Researcher: The target is a bacterial OmpR/PhoB-type domain-containing protein, with this sequence: MNGLVIDKGRHRVTLHGLELQLTMTEFGILTLLAEKQGWVFSRQQIIDAVRGYDFLVTPRAVDVQIFGLRKKLGDFGTMIETVRGMGYRFKSQEEGNDSL

The starting binder is a nanobody: QVQLVESGGGLVQAGGSLKVSCAASGRTIRYYAMAWFRQAPGKEREFVSGIDRDGRTDYADSVKGRFTISRDNTKNTVSLQMDSLKPEDTAVYYCAAAIAFLAETWSEEDIEYWGQGTQVTVSS

Folding the sequences together gives this model.
């Protein structure tokens, strides 16, 4: 683990031993991206995965959530990458979970 | 909210250089894509240069090779070094911030926050 621990059962995330206060949506996005490192998820795929009431949630709302999530992750937020024209991914480091 | 304040504008002779800066307050710019737009009298505001959160830069064709954008997240600033200035560069220069930049080209529609602008005048 590179200091990020995701406890799905308790809906809890710690970074370097300190608990992060994530919203349900932020937690869902982080979990989705981290489970398939290196995989690019479109904004619509993220909406669908984290509870897409699609007529009330826009691609822009995903951008706002990613922005907030990156802020809460501090320096670790660089692991969430923007792929221009496509969407977002959790950075894959040499096929590795070394950064996790 | 983010407040963006430009500085460094002024009068300069053609062929000269000028550096405009944008200081952000309220929030760190670390997570924003940042850009410069400009508006000449009687014209629409146009993209000049951008720099995303990862440091990748873009330039309008009219300024490539003459202008350099940079960001300093520690000082919470973005700067535009303008060399080899021409009279057609005369405009109000606006600092801009976007919370996301997924498009392949820069557009005013992607901008969340605008500065008030700083005047750059290039005399012939």
């Amino acid at each position: 683990m590179n200091g990020l621990v995701i406890d799905k059962g308790r809906h809890r995330v710690t970074l370097h031993g300190l608990e992060l206060q994530l919203t349900m949506t932020e937690f869902g996005i982080l979990t989705l991206l981290a489970e398939k490192q290196g995989w690019v998820f479109s904004r619509q795929q993220i909406i669908d995965a984290v509870r897409g009431y699609d007529f009330l949630v826009t691609p822009r709302a995903v951008d706002v959530q990613i922005f907030g999530l990156r802020k809460k992750l501090g320096d670790f937020g660089t692991m969430i990458e923007t792929v221009r024209g496509m969407g977002y991914r959790f950075k894959s480091q040499e096929e590795g979970n070394d950064s996790l | 909210q983010v407040q963006l304040v430009e500085s460094g504008g002024g009068l300069v002779q053609a062929g000269g250089s000028l550096k405009v800066s944008c200081a952000a307050s309220g929030r760190t710019i670390r997570y924003y894509a940042m850009a410069w737009f400009r508006q000449a009298p009687g014209k629409e505001r146009e993209f000049v240069s951008g720099i995303d959160r990862d440091g990748r830069t873009d330039y309008a064709d009219s300024v490539k090779g003459r202008f350099t954008i940079s960001r300093d997240n520690t000082k919470n600033t973005v700067s535009l070094q303008m060399d080899s200035l021409k009279p057609e560069d005369t405009a109000v220069y606006y600092c801009a911030a976007a919370i996301a930049f997924l498009a392949e080209t820069w557009s005013e529609e992607d901008i969340e926050y605008w500065g008030q602008g700083t005047q750059v005048t290039v005399s012939s």

How does it sit on the target?

Modeller: It has no reliably predicted placement, so no contacts can be assigned. All structures and outcomes here come from computation, not from experiment. Numbering runs sequentially along each chain, rather than by an antibody scheme.

Researcher: With that design as the incumbent, what does A to G at position 103, in the binder's CDR3, do?

Modeller: The mutant ranks worse. Glycine removes a methyl group and frees the backbone, but neither version docks convincingly, so contacts cannot explain the result.

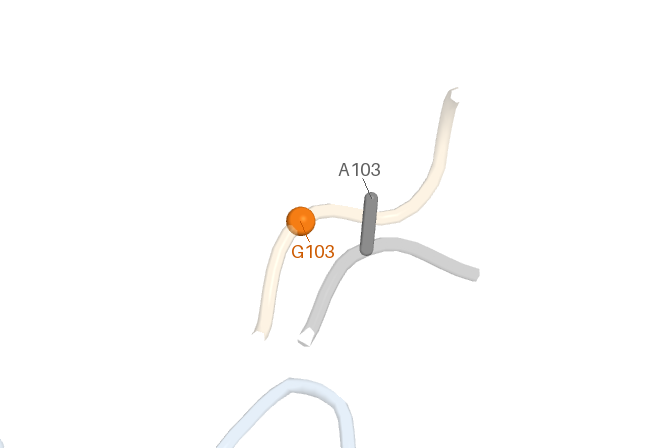
A to G at position 103, with no target residue near enough to draw; close-ups show the old side chain in gray, the new in orange and target residues in blue. Here and below, any dashes link polar atoms that lie close in one sampled model; a bond that most other predictions lack is treated as absent in the text.

Researcher: And I to P at position 99, also in CDR3?

Modeller: That is expected to hurt. Proline replaces a branched hydrophobic side chain and restricts the backbone, and the placement remains uncertain.

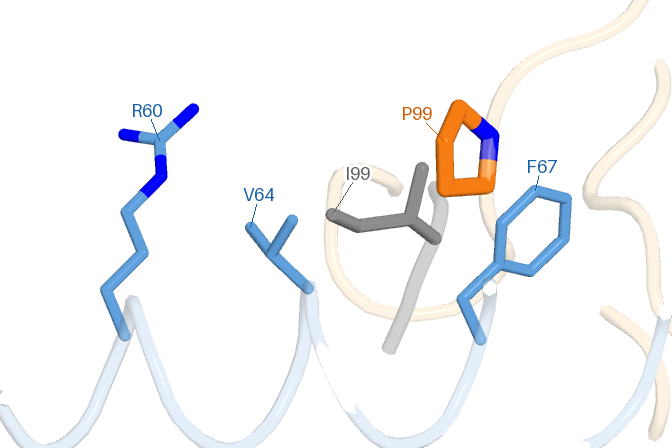
I to P at position 99, with target R60, V64 and F67.

Researcher: What about L to G at position 102, in the same loop?

Modeller: It ranks worse. Losing leucine's hydrophobic surface may be the cost, though there is no dependable pose to check that against.

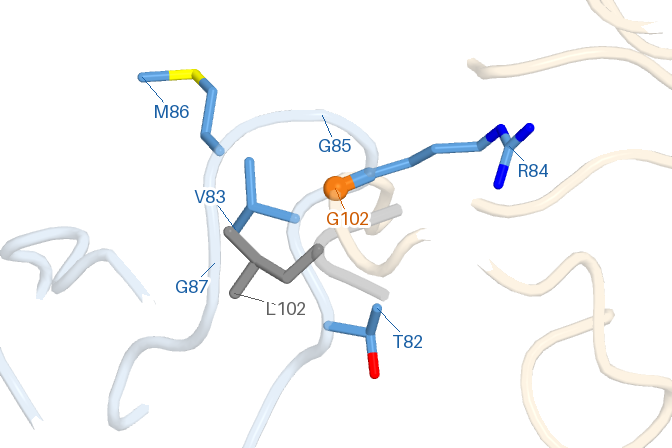
L to G at position 102, the old binder overlaid on the new pose, with target T82 through G87.

Researcher: How does A to W at position 103 fare?

Modeller: It is expected to be a weaker binder. The large aromatic ring offers more surface, yet the nanobody still finds no clear seat.

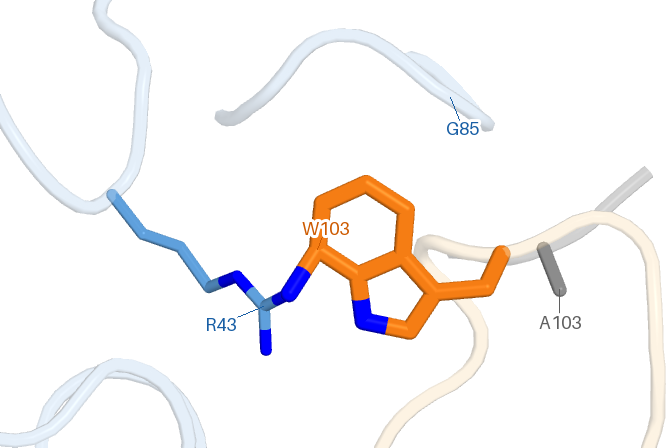
A to W at position 103, with target R43 and G85.

Researcher: And I to D at position 99?

Modeller: The swap is predicted to destabilize the complex, and the pose stays unresolved. Since aspartate and proline both lose, isoleucine's hydrophobic bulk may be useful here.

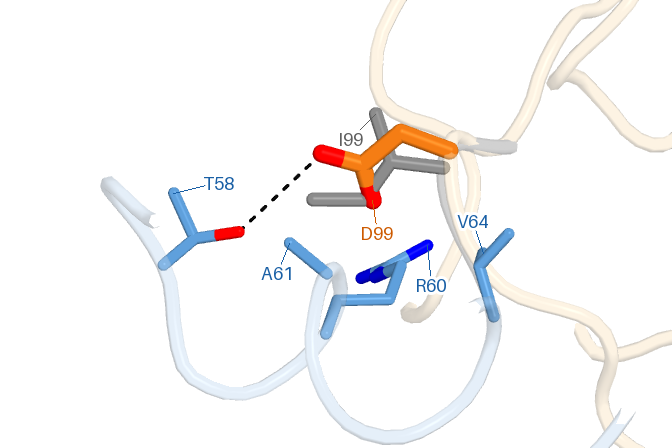
I to D at position 99, the old binder overlaid on the new pose, with target T58, R60, A61 and V64.

Researcher: What does A to S at position 103 do?

Modeller: It ranks worse. Serine adds a hydroxyl, but without a trustworthy placement the reason for the drop is unclear.

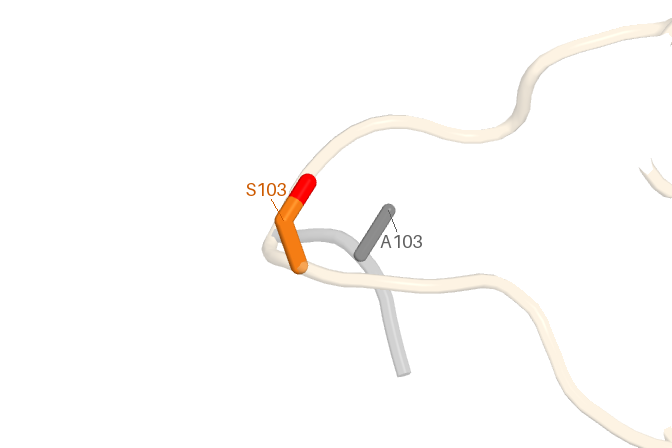
A to S at position 103, the old binder overlaid on the new pose, with no target residue in drawing range.

Researcher: How about A to G at position 100, in CDR3?

Modeller: This is expected to hurt. Extra flexibility could make the loop harder to order, although neither version has reliable contacts to support that idea.

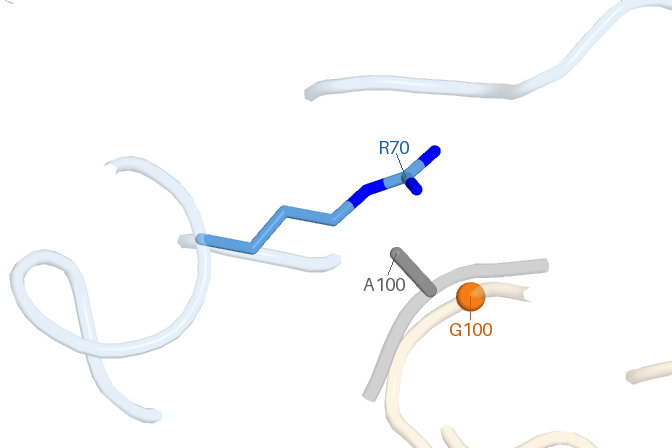
A to G at position 100, the old binder overlaid on the new pose, with target R70.

Researcher: In CDR1, what about R to G at position 30?

Modeller: The mutant ranks worse. It gives up a long, positively charged side chain, and with the docking still uncertain, no particular contact can be blamed.

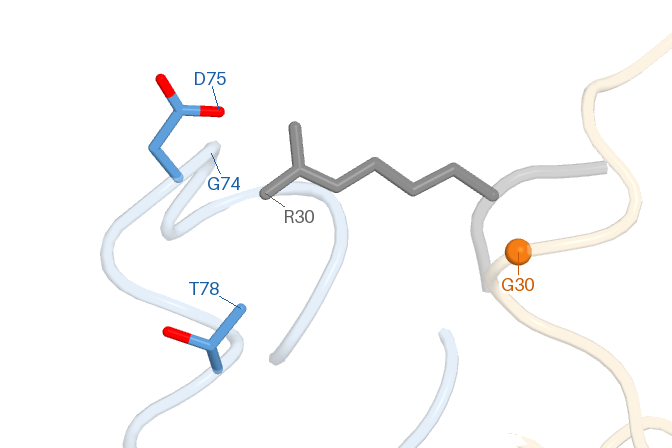
R to G at position 30, with target G74, D75 and T78.

Researcher: And A to P at position 100?

Modeller: It ranks better and becomes the incumbent. A well-defined pose appears, in which binder P100 rests against target F67 and its backbone hydrogen bonds to target R60. Given that glycine hurts here, proline plausibly helps by holding CDR3 in a shape that fits.

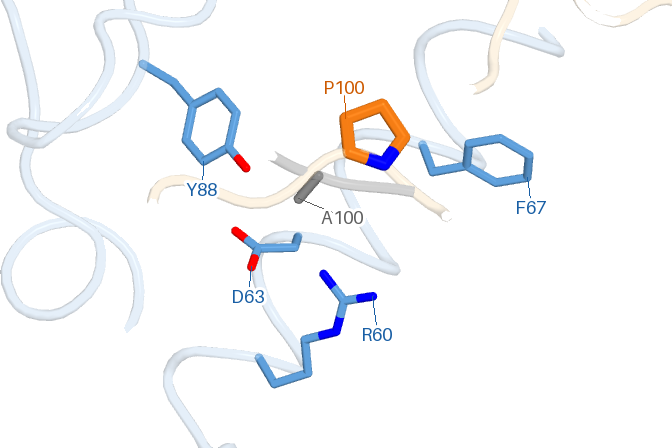
A to P at position 100, with target R60, D63, F67 and Y88.

Researcher: What does L to Y at position 102 do on that background?

Modeller: It is predicted to destabilize the complex severely. Binder L102 nestles against target R43, G87 and Y88, with a backbone-to-backbone hydrogen bond to G85. With tyrosine, the defined pose is lost, suggesting that the longer, rigid side chain does not fit.

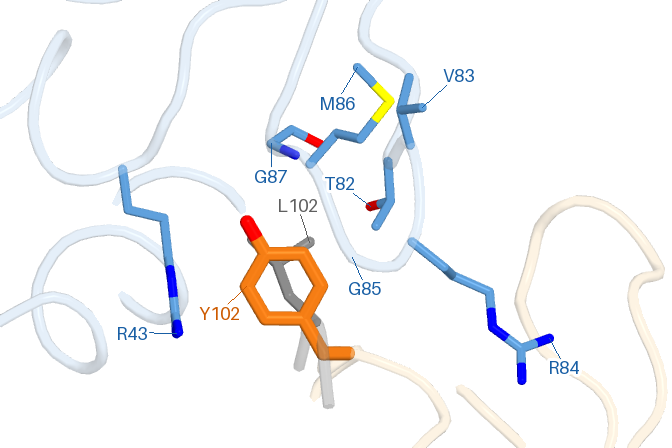
L to Y at position 102, with target R43 and T82 through G87.

Researcher: What about A to G at position 103, now with P100 present?

Modeller: This time it is expected to help, and it is carried forward. Both residues only graze target R84. Elsewhere, the salt bridge to target R60 passes from binder E112 to D110, so glycine may let the loop adjust. The same swap ranks worse on the starting design, showing how much the background matters.

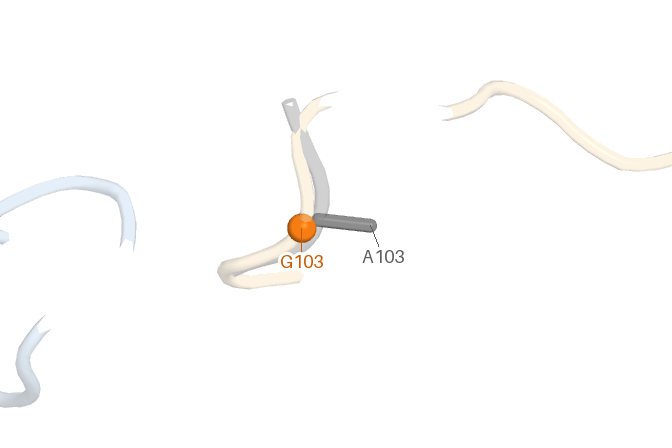
A to G at position 103, with no target residue close enough to show.

Researcher: In CDR2, how does R to Y at position 53 fare?

Modeller: It ranks far better and is the new incumbent. Binder R53 lies against target R70, putting two positive charges together. Tyrosine keeps that packing, adds contact with target T78 and hydrogen bonds to its backbone, while binder R30 gains packing against target D75. Both charge relief and the added contacts probably contribute.

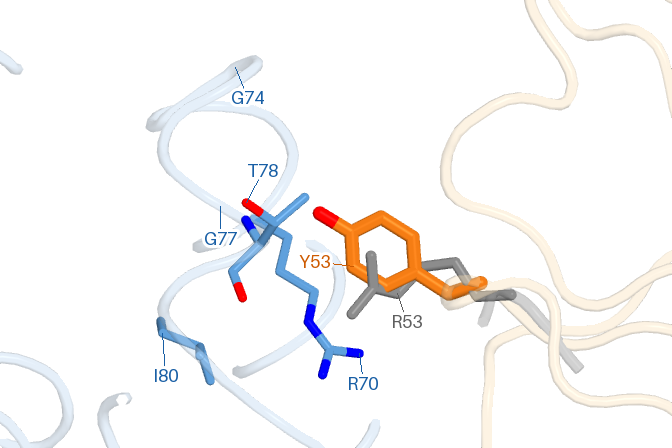
R to Y at position 53, with target R70, G74, G77, T78 and I80.

Researcher: And T to L at position 57, also in CDR2?

Modeller: It ranks about the same, so the incumbent stays. Neither residue touches the target consistently, and a new contact between binder E104 and target R84 brings no evident benefit.

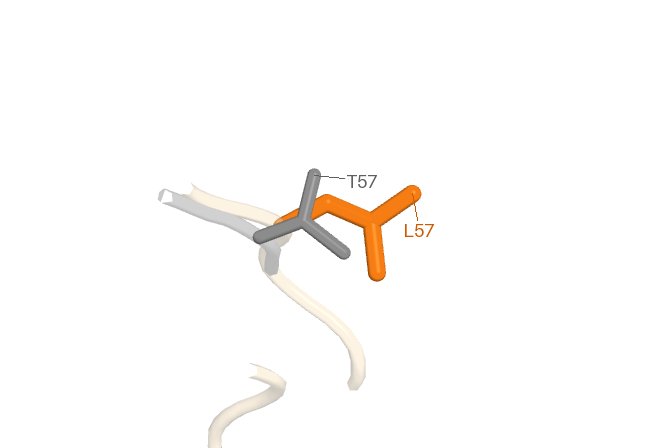
T to L at position 57, with no target residue near enough to draw.

Researcher: What about its neighbour, R to E at position 56?

Modeller: The prediction is essentially unchanged, and the swap is not kept. Glutamate still lies against target R84 and removes a like-charge pairing, but forms no salt bridge. Binder Y53 gains contact with target G77, and binder D54 hydrogen bonds to the backbone of target T82. The contacts do not explain why these apparent gains leave the ranking level.

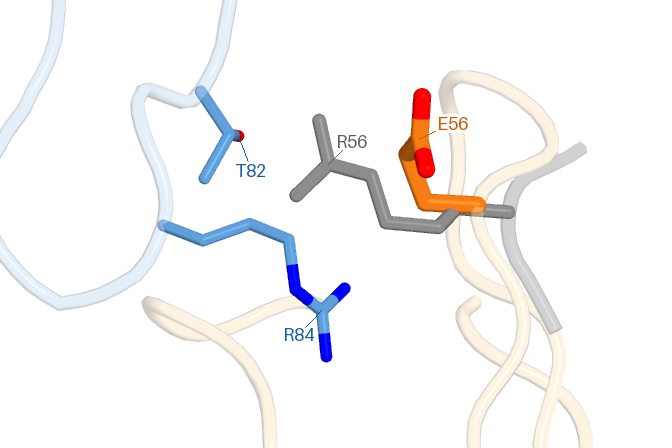
R to E at position 56, with target T82 and R84.

Researcher: How does R to N at position 30 do?

Modeller: It is expected to be a much weaker binder. Binder R30 leans on target D75 and forms a salt bridge with it, whereas the shorter, neutral asparagine makes no lasting contact. That loss is the likely cause. Binder Y53 also trades its hydrogen bond to the target's T78 backbone for bonds to R70 and the I80 backbone.

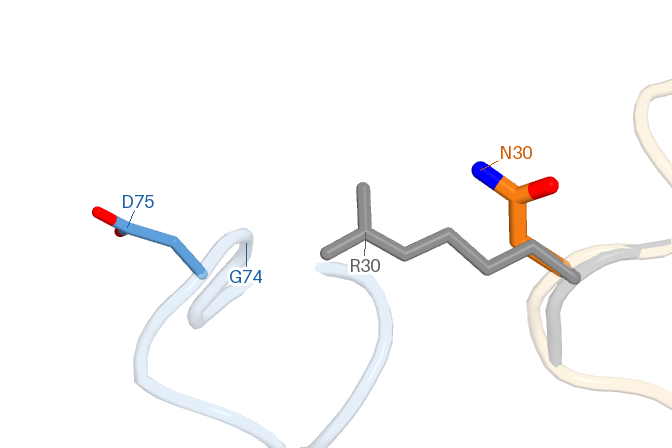
R to N at position 30, with target G74 and D75.

Researcher: Back in CDR3, what about F to Q at position 101?

Modeller: It ranks roughly level with the incumbent, which stays. Phenylalanine only brushes target R60, D63 and T82, and glutamine skims those plus Y88, so the ring seems dispensable. Added contacts from binder I99, G103 and D110 to target D63, R84 and R60, respectively, make no net difference.

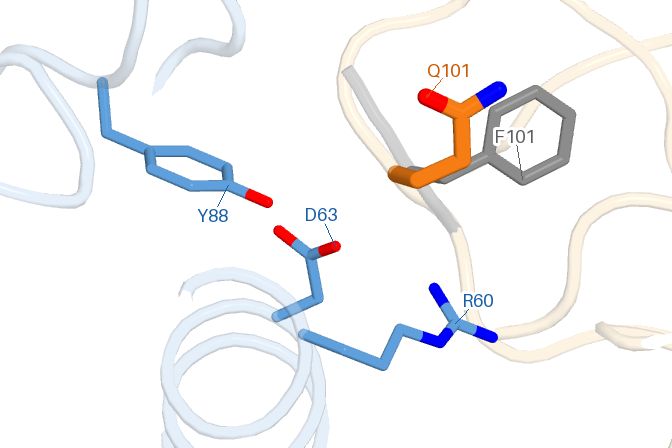
F to Q at position 101, with target R60, D63 and Y88.

Researcher: And P to R at position 100?

Modeller: That is predicted to destabilize the complex greatly. Proline's contacts with target R60 and F67 disappear, the arginine lies near the like-charged target R84, and the pose shifts. Despite some new contacts, binder D58 loses its salt bridge to target R84, Y53 its bond to target T78, and R30 its packing against target D75. Lost rigidity and charge repulsion may both contribute.

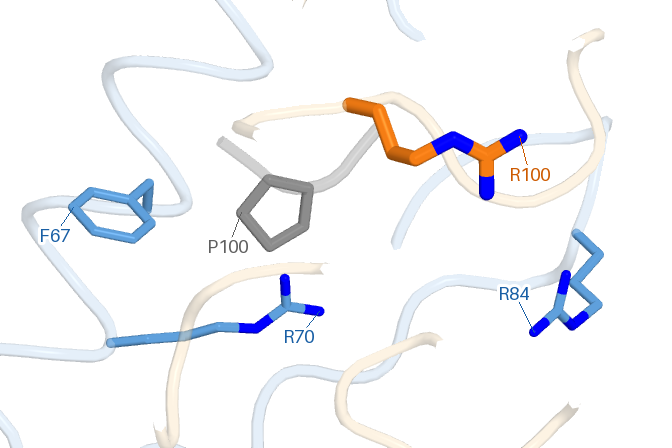
P to R at position 100, with target F67, R70 and R84.

Researcher: What does P to Q at position 100 do?

Modeller: It also ranks far worse. Glutamine keeps the backbone bond to target R60, touches D63 and T82 and hydrogen bonds to T82, but leaves F67. Other CDR3 residues gain contacts, while binder R56 loses touch with target R84. Since a neutral residue also loses, proline's constraint and its fit against F67 seem to matter more than added contacts.

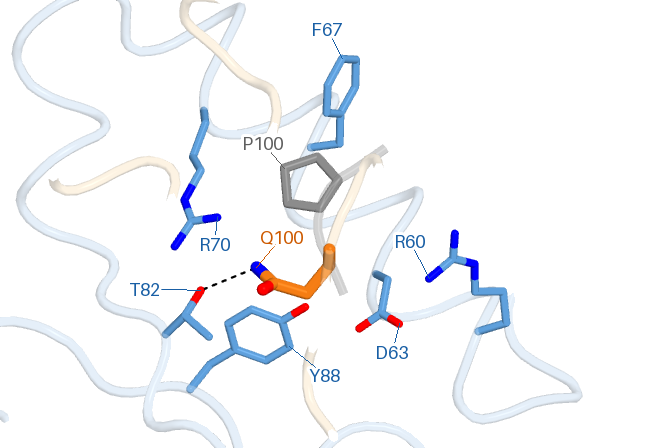
P to Q at position 100, with target R60, D63, F67, R70, T82 and Y88.

Researcher: How about E to A at position 104, in CDR3?

Modeller: It is expected to hurt badly. Both residues make only glancing contact with target R84, so direct contacts do not explain it. Glutamate's negative charge may complement this basic surface from a distance. Binder Y53 also switches its hydrogen bond from the target's T78 backbone to R70.

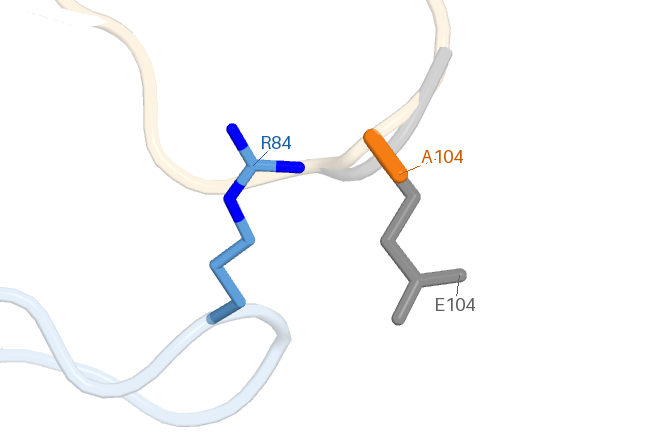
E to A at position 104, with target R84.

Researcher: Which design is best overall?

Modeller: The one carrying A to P at position 100, A to G at position 103 and R to Y at position 53. It ranks far better than the start and has a confidently predicted interface.

Its sequence is: QVQLVESGGGLVQAGGSLKVSCAASGRTIRYYAMAWFRQAPGKEREFVSGIDYDGRTDYADSVKGRFTISRDNTKNTVSLQMDSLKPEDTAVYYCAAAIPFLGETWSEEDIEYWGQGTQVTVSS

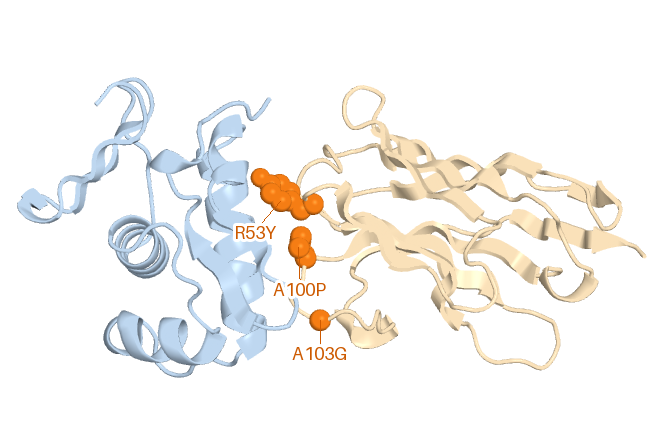
The whole final complex, with the target in pale blue, the binder in pale orange and the side chains that differ from the start as orange spheres.

Researcher: So what does this target want from a binder?

Modeller: The predictions favor hydrophobic cover over target F67, supplied by binder Y31, Y32, I99 and P100, with the backbones of I99 and P100 hydrogen bonding to target R60. In CDR3 they prefer rigid proline at 100, leucine at 102 against target R43, G87 and Y88, and glycine at 103 once the proline is present. In CDR2 they prefer a neutral aromatic, tyrosine, at 53, reaching target R70 and T78.

Around that core they favor complementary charges: binder R30 with target D75, D58 with target R84 and D110 with target R60, along with glutamate at 104. Positions 56, 57 and 101 tolerate the swaps tried. The predictions argue against arginine at 53, replacing P100, glycine or tyrosine at 102, proline or aspartate at 99, and removing the charge at 30 or 104.